Notes on a minibinder for an Oleaceae MLP-like protein

The surface this binder covers has two parts: a strand near the target's N-terminus, whose backbone is available for pairing, and a neighboring helix with exposed hydrophobic side chains. Charged residues lie around both. The target is an MLP-like protein from Oleaceae. Every structure and binding outcome here comes from computation, with nothing measured at the bench.

Target sequence: MGLKGKLTAQIELRAGGDVFHDLFRYTPHQIPNISPTTIQGCELHEGEWGTVGSVYTWKYTHDGKPQVAKEVIESIDEEKRSVTFKLIEGDLLESLKAFKVGFHVETHGDIDLVTWTLEYEKLNDDVDDPITLLGFCIKLAKDIESHHLKAV

Starting binder, 84 residues: EEKKPVPITLKAPPHPKIDEAYEAAKEALKGLVTEEEADEVGLKLLEEVVKVIRKEMNVRIVEAILTIPSPKGKLELVVDYEPV

This is the structural model for those sequences.
Amino acid sequence: MGLKGKLTAQIELRAGGDVFHDLFRYTPHQIPNISPTTIQGCELHEGEWGTVGSVYTWKYTHDGKPQVAKEVIESIDEEKRSVTFKLIEGDLLESLKAFKVGFHVETHGDIDLVTWTLEYEKLNDDVDDPITLLGFCIKLAKDIESHHLKAV
Amino acid sequence: EEKKPVPITLKAPPHPKIDEAYEAAKEALKGLVTEEEADEVGLKLLEEVVKVIRKEMNVRIVEAILTIPSPKGKLELVVDYEPV
């Protein structure tokens, strides 16, 4: 029985200089302006932006449905430019017993290699692995790249 | 202008069902993959491989890693699984 799983997407973005990490870590409230078809809102519920233990509320669209998630920053790794968010409330808990989404970023000049990781436990075997959510993450990364390229 | 094919690779522990799914996906994708289409194609490939693993094999998925190409990159799917 394998209710737990891990899905990872690695994407090279022409948005180097730590654009991706800096956005998610310190100014995620700008993301709805950058990728409005994926994320419509990001609010700080508790704590401070970019700190372990802070709690964010996300309003987003997944599979054509508006959804909400409340997530806590579980861990940060400064050297890897890594942030992990742990789901504590939201629509995803209707199908998942547990969910974490995180990323890390390697910067090489004008290129950032972004690695998205989803770790999850499904409520039961009838639940699909969240591949469409991985697609959501890829779309978001591509919109961030596009936004950056227009500014430069 | 001509479409530029994106190289596609699958890395997984050898298994006839996985090999069969990969080859079927490659055949279905012939002549249709560009850099702009790579993420959609990669997600579809991942979906088909995961379906085979979940429905036809008695194994547990440990991790599936999809690498989306940028210029000069390739589309790569790495799947690790173990017996249930």

In the starting model, the binder's second strand pairs with target K6, T8 and Q10, and its second helix lies against target I131, L134, G135 and I138. Substitutions always refer to the binder. Each design is built from, and compared with, the best one so far, called the incumbent.

The first design is R54Q/A64S/I65N. R54 forms a salt bridge with target D129 and a hydrogen bond to the G2 backbone, A64 pairs with target K6 and T8, and I65 rests on target T8 and Q10. Modeling suggests that the binder loses much of its affinity. No reliable bound arrangement emerges. The helix contact and the strand are disturbed together, so blame cannot be divided.

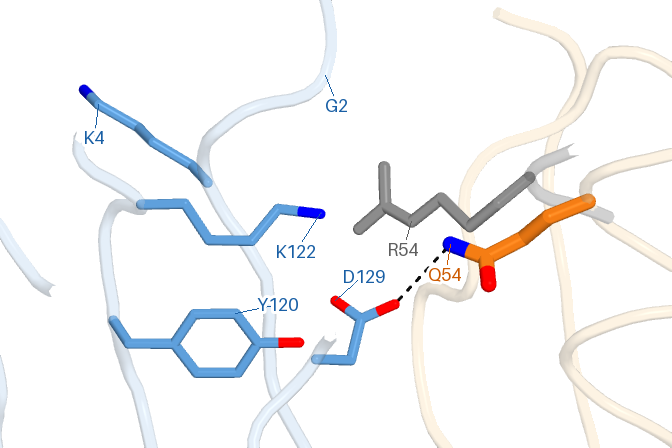
R54Q near target G2, K4, Y120, K122 and D129, with the old side chain in gray, the new one in orange and target residues in blue. Throughout, dashed lines are the polar contacts of just the one model drawn; the text goes by what most predictions agree on, which may be fewer bonds.

Y22L changes a first-helix residue with no lasting target contact. The computed outcome is positive for binding, and this becomes the incumbent. L22 also stays off the target, but binder V62 gains a backbone hydrogen bond with target K6 while binder L43 leaves target L134. The benefit is presumably indirect, perhaps through the binder's own packing.

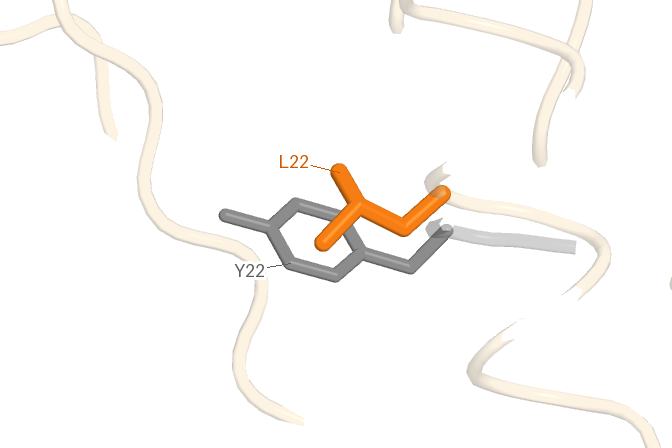
Y22L, with no target residue near enough to draw.

L66V alters a strand residue whose backbone pairs with target T8 and Q10. Predicted affinity falls below the incumbent's. The binder sits differently, and V66 holds no consistent contact. Valine usually suits strands, so the trouble may be that its shorter, branched side chain fills this site poorly.

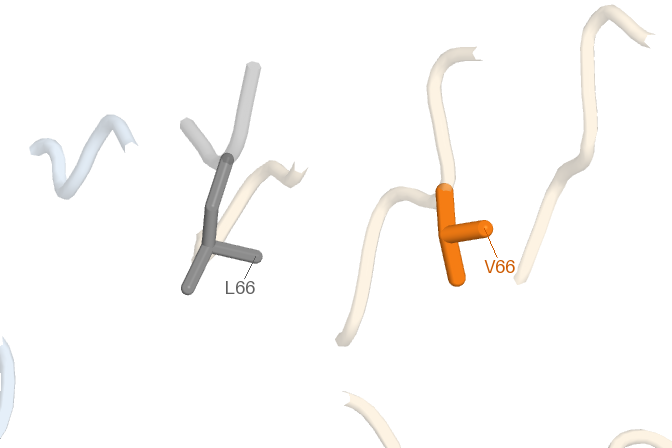
L66V, with the old binder laid onto the new pose and no target residue in drawing range.

A64D puts a carboxylate where alanine pairs with target K6 and T8. For predicted binding, it is strongly detrimental. The model finds no dependable placement for the binder. Aspartate is a poor strand former and costly to bury, and either property could undermine the pairing.

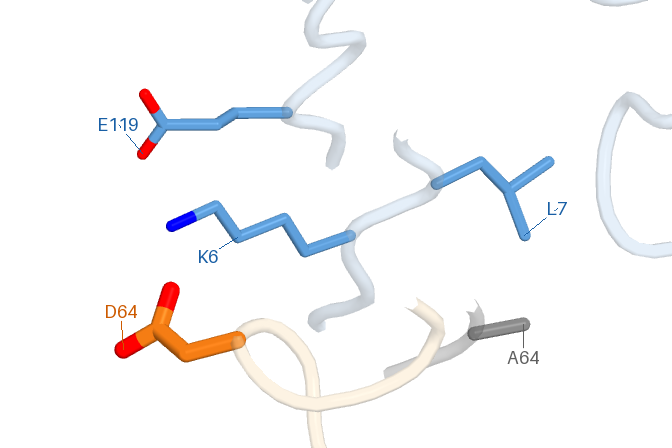
A64D laid onto the earlier design's pose, beside target K6, L7 and E119.

T67A replaces a threonine that both hydrogen-bonds to target Q10 and lies against it. The calculation suggests much poorer binding. A67 only grazes that glutamine, and binder R54 loses a salt bridge with target D128. Alanine probably offers too little surface and less support for the strand.

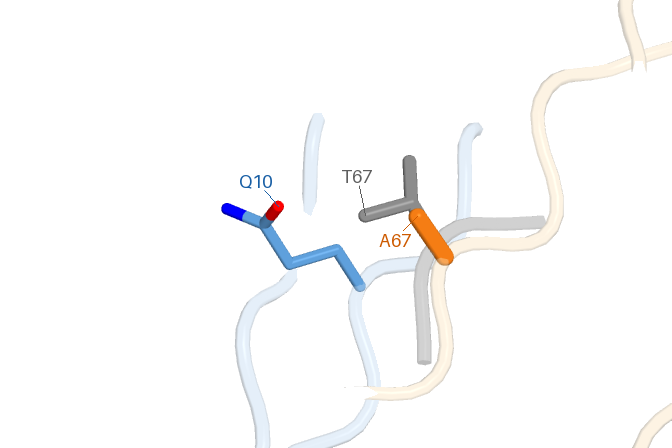
T67A beside target Q10.

E23R reverses a first-helix charge that has no regular partner on the target. Modeled binding improves, and the substitution is kept. R23 makes no lasting contact either. Binder D39 trades packing on target I138 for a salt bridge with K142, and binder L43 regains target L134. Against that, binder E35 nears the like-charged target E145, and the bonds from binder V62 to target K6 and binder R54 to target D128 disappear. These mixed shifts do not clearly explain the gain.

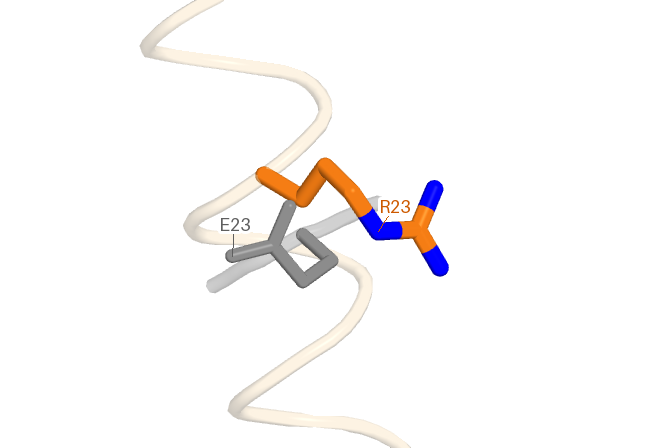
E23R, with no target residue close enough to show.

Next comes L66Y/P69N/K72L. L66 pairs with target T8 and Q10, P69 leans on target E12, and K72 has no settled contact. The binder is predicted to retain its affinity, and the incumbent stands. Y66 keeps the pairing and reaches target I138, N69 scarcely meets target E12, and L72 stays free. Set beside L66V, this suggests that position 66 accepts added bulk more readily than a shorter side chain.

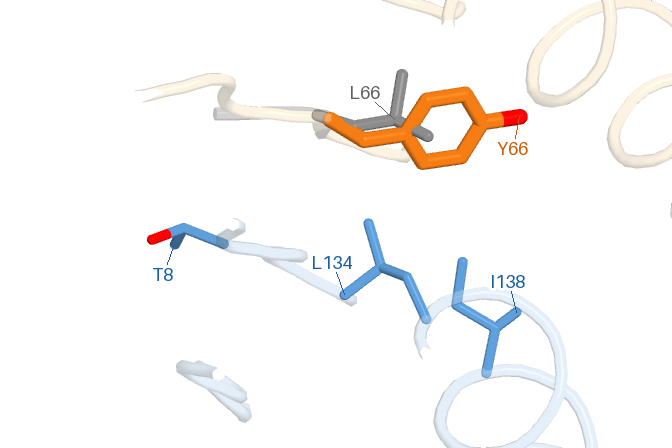
L66Y among target T8, L134 and I138.

L43Q/T67N/I68S changes both halves of the interface. L43 covers target L134, G135 and I138, T67 bonds to target Q10, and I68 pairs with that glutamine while touching target I138. The computed result is sharply negative. Q43 shifts to target I131 and T132 and bonds to the G135 backbone, N67 nearly loses target Q10, and S68 keeps its pairing but exchanges target I138 for I11. Polar groups probably cover the hydrophobic patch poorly, though no substitution is isolated.

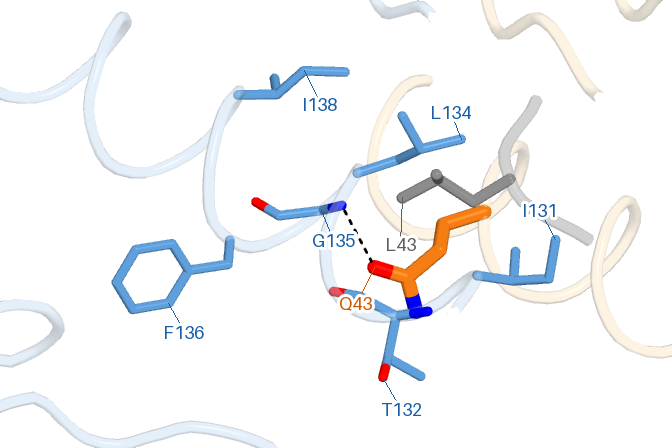
L43Q among target I131, T132, L134, G135, F136 and I138.

T9S removes a methyl group from a first-strand residue with no persistent target contact. Expected affinity drops far below the incumbent's. S9 is likewise out of contact. Elsewhere, binder E63 stops packing on target T8, binder R54 bonds to the target D125 backbone and binder R60 meets target G2. These small rearrangements do not account for so large a loss.

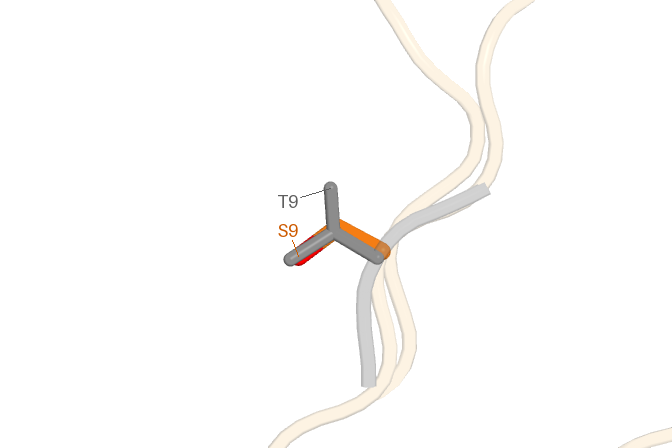
T9S, with no target residue in drawing range.

In L32E/E47A/P69K, loop residue L32 has no stable target contact, E47 lies against target I131, and P69 against target E12. The combination is predicted to be beneficial and becomes the incumbent. A47 and K69 keep those partners, and E32 has none. Binder L43 adds target I131, and binder I68 gains a backbone hydrogen bond with target E12. Removing proline may let the strand pair farther along, but the three substitutions share the credit.

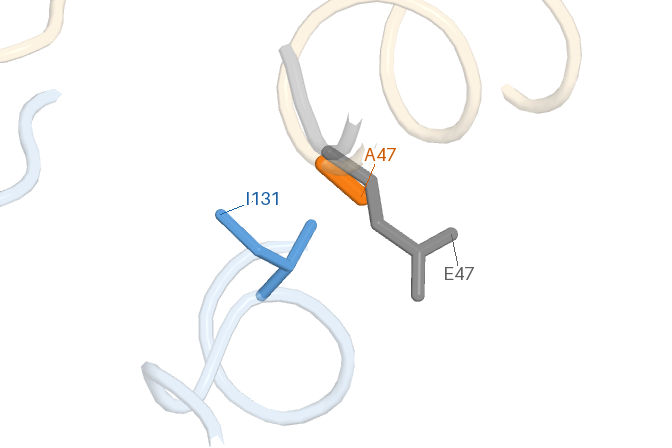
E47A beside target I131.

R54E/A64D/I65V returns to an earlier trio of positions. R54 now bonds to the backbones of target G2 and K4 and bridges to D129, despite the nearby positive K122. A64 pairs with target K6 and T8, and I65 touches target T8. The model points to much weaker binding. E54 bridges to target K122 but faces the like-charged D129 and loses the backbone bonds. D64 contacts target L7 and pairs only with T8, while V65 keeps its contact. A64D is damaging alone in the earlier prediction, so the charge reversal's share is uncertain.

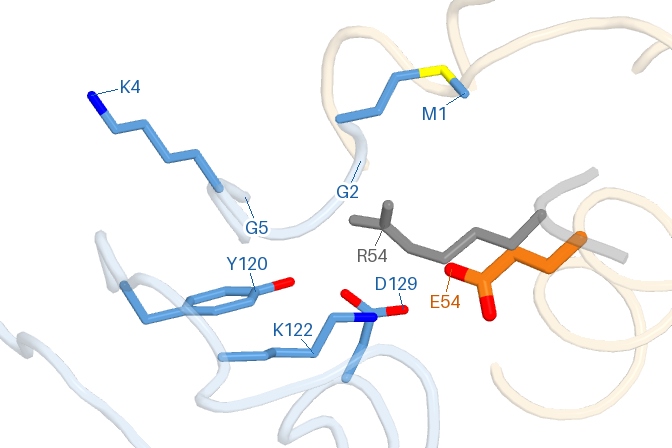
R54E near target M1, G2, K4, G5, Y120, K122 and D129.

P71L replaces a loop proline that does not regularly meet the target. Predicted binding holds steady, and the substitution is not kept. L71 reaches target I111, but this peripheral hydrophobic contact apparently adds little.

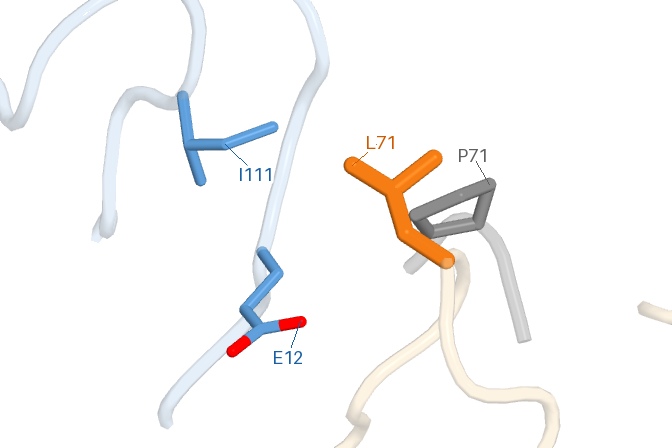
P71L near target E12 and I111.

T9S is tried again, now on the incumbent carrying L32E/E47A/P69K, where T9 still has no fixed target partner. Modeling suggests that affinity is retained, and threonine stays. S9 gains no contact. The earlier penalty therefore seems to depend on the surrounding sequence, or on variability in the prediction, and is no general rule against serine here.

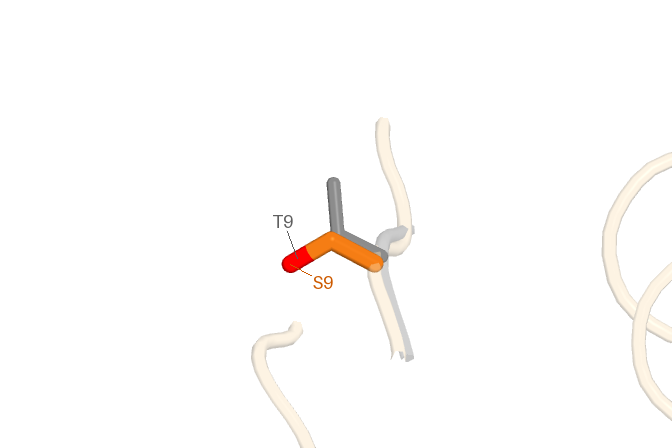
T9S in the newer background, with no target residue near enough to draw.

K55E reverses a second-helix charge that only brushes target D125. The computed outcome is flat, leaving the incumbent in place. E55 has no consistent contact, so the lysine's proximity to that aspartate probably contributes little.

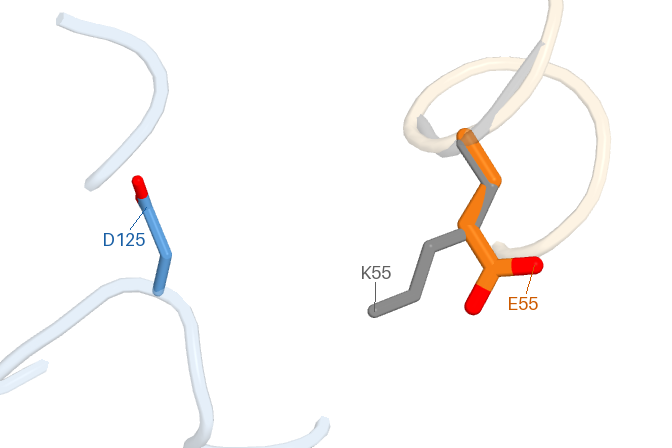
K55E near target D125.

A64P/K69G alters both ends of the paired strand, where A64 bonds to target K6 and T8 and K69 lies against target E12. Predicted affinity is diminished. P64 touches target L7 and keeps the T8 bond but loses K6, as fits a residue with no backbone NH. G69 hardly reaches target E12, and binder R54 loses its bond to target K4. Both proline and glycine tend to weaken strands, so either may contribute.

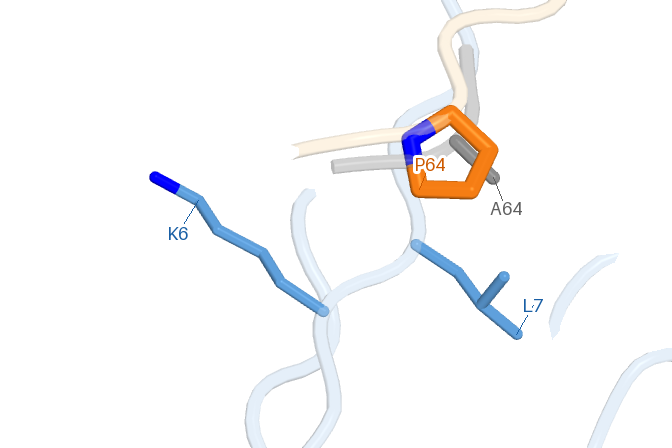
A64P beside target K6 and L7.

A47E/K55E/K69E introduces three glutamates. A47 contacts target I131, K55 skims target D125, and K69 rests on target E12. For modeled binding the set is neutral, and it is not carried forward. E47 still touches target I131, E55 has no steady partner, and E69 lies against target E12 despite their matching charges. Neither the small size of A47 nor the positive charge of K69 appears essential.

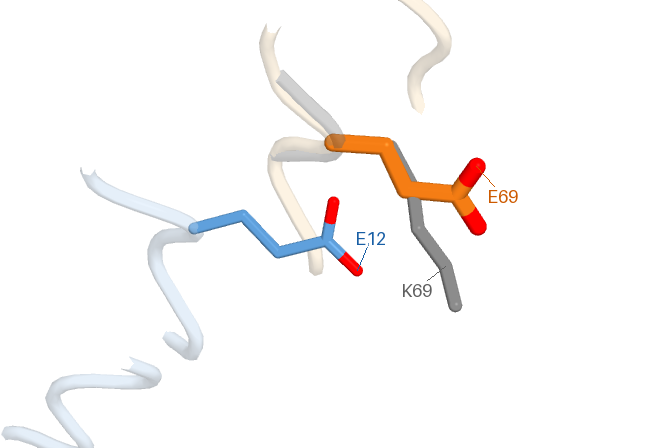
K69E beside target E12.

L43A trims the leucine that spans target I131, L134, G135 and I138. The prediction is poorer binding. A43 makes only glancing contact with the first three and none with the last. Binder E35 also loses a salt bridge with target K142, and binder R54 its bond to target G2. This single substitution supports the inference that the patch needs a sizable hydrophobic side chain.

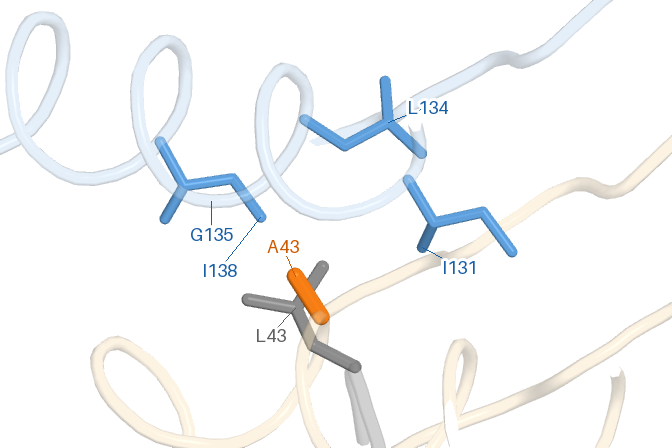
L43A opposite target I131, L134, G135 and I138.

T67Y replaces the threonine that packs against target Q10 and hydrogen-bonds to it. Computed binding holds level, so the incumbent remains. Y67 keeps the packing without the hydrogen bond, and binder P71 meets target E12. Given the losses with alanine and, in combination, asparagine, packing or strand preference may matter more here than that bond, although the backgrounds differ.

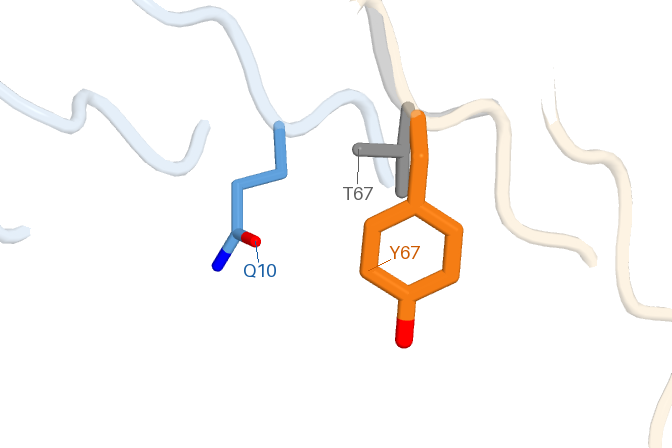
T67Y beside target Q10.

P7E/K72R changes a first-strand residue and a loop residue, neither in sustained contact with the target. Modeling suggests a gain in affinity, and both are kept. R72 forms a salt bridge with target E12, while E7 has no lasting contact. Binder S70 gives up target E12 and hydrogen-bonds to K142, and binder P71 settles against target E12 and R14. A better anchored loop is a plausible cause, but neither substitution is tested alone.

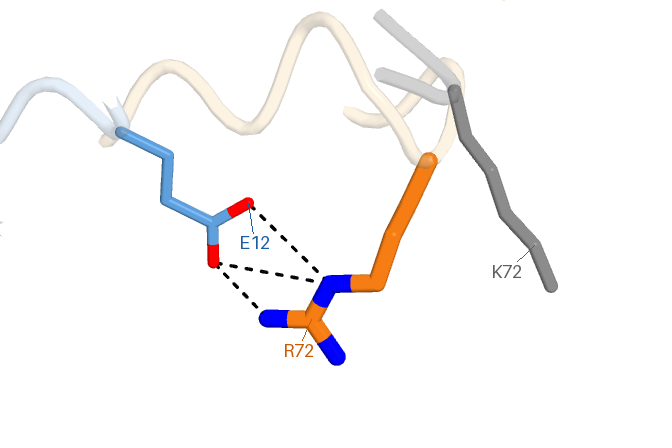
K72R beside target E12.

This last design is the best overall, with a confidently modeled interface and far better predicted binding than the start. It carries P7E, Y22L, E23R, L32E, E47A, P69K and K72R.

Final binder: EEKKPVEITLKAPPHPKIDEALRAAKEALKGEVTEEEADEVGLKLLAEVVKVIRKEMNVRIVEAILTIKSPRGKLELVVDYEPV

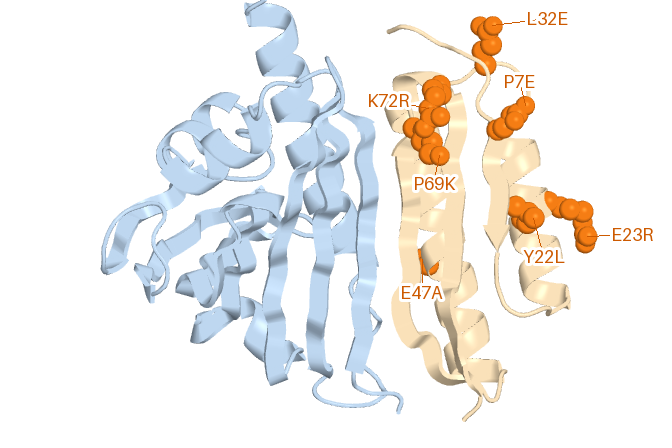
The final complex, with the target in pale blue, the binder in pale orange and side chains that differ from the start as orange spheres.

The predictions favor a binder whose strand pairs continuously with target K6, T8, Q10 and E12, through binder positions 64, 66 and 68. They favor alanine at 64, leucine at 66 (with tyrosine tolerated in combination), and threonine or tyrosine at 67 to lie against target Q10. The target's helical patch of I131, L134, G135 and I138 appears to want hydrophobic cover, supplied by binder L43 with L46 and I68.

Around that core, the best model places binder R54 at target D129 and the G2 and K4 backbones, binder E63 at target K6, binder E35 and D39 at target K142, and binder R72 at target E12, though none of these pairings is tested in isolation. Binder positions 47, 55, 69 and 71 look permissive, and positions 22 and 23 can help without touching the target. The predictions argue against aspartate at 64, valine at 66 and alanine at 43 or 67. Less certainly, because they appear only in combinations, they disfavor replacing R54, making 43 or 68 polar, and putting proline at 64 or glycine at 69.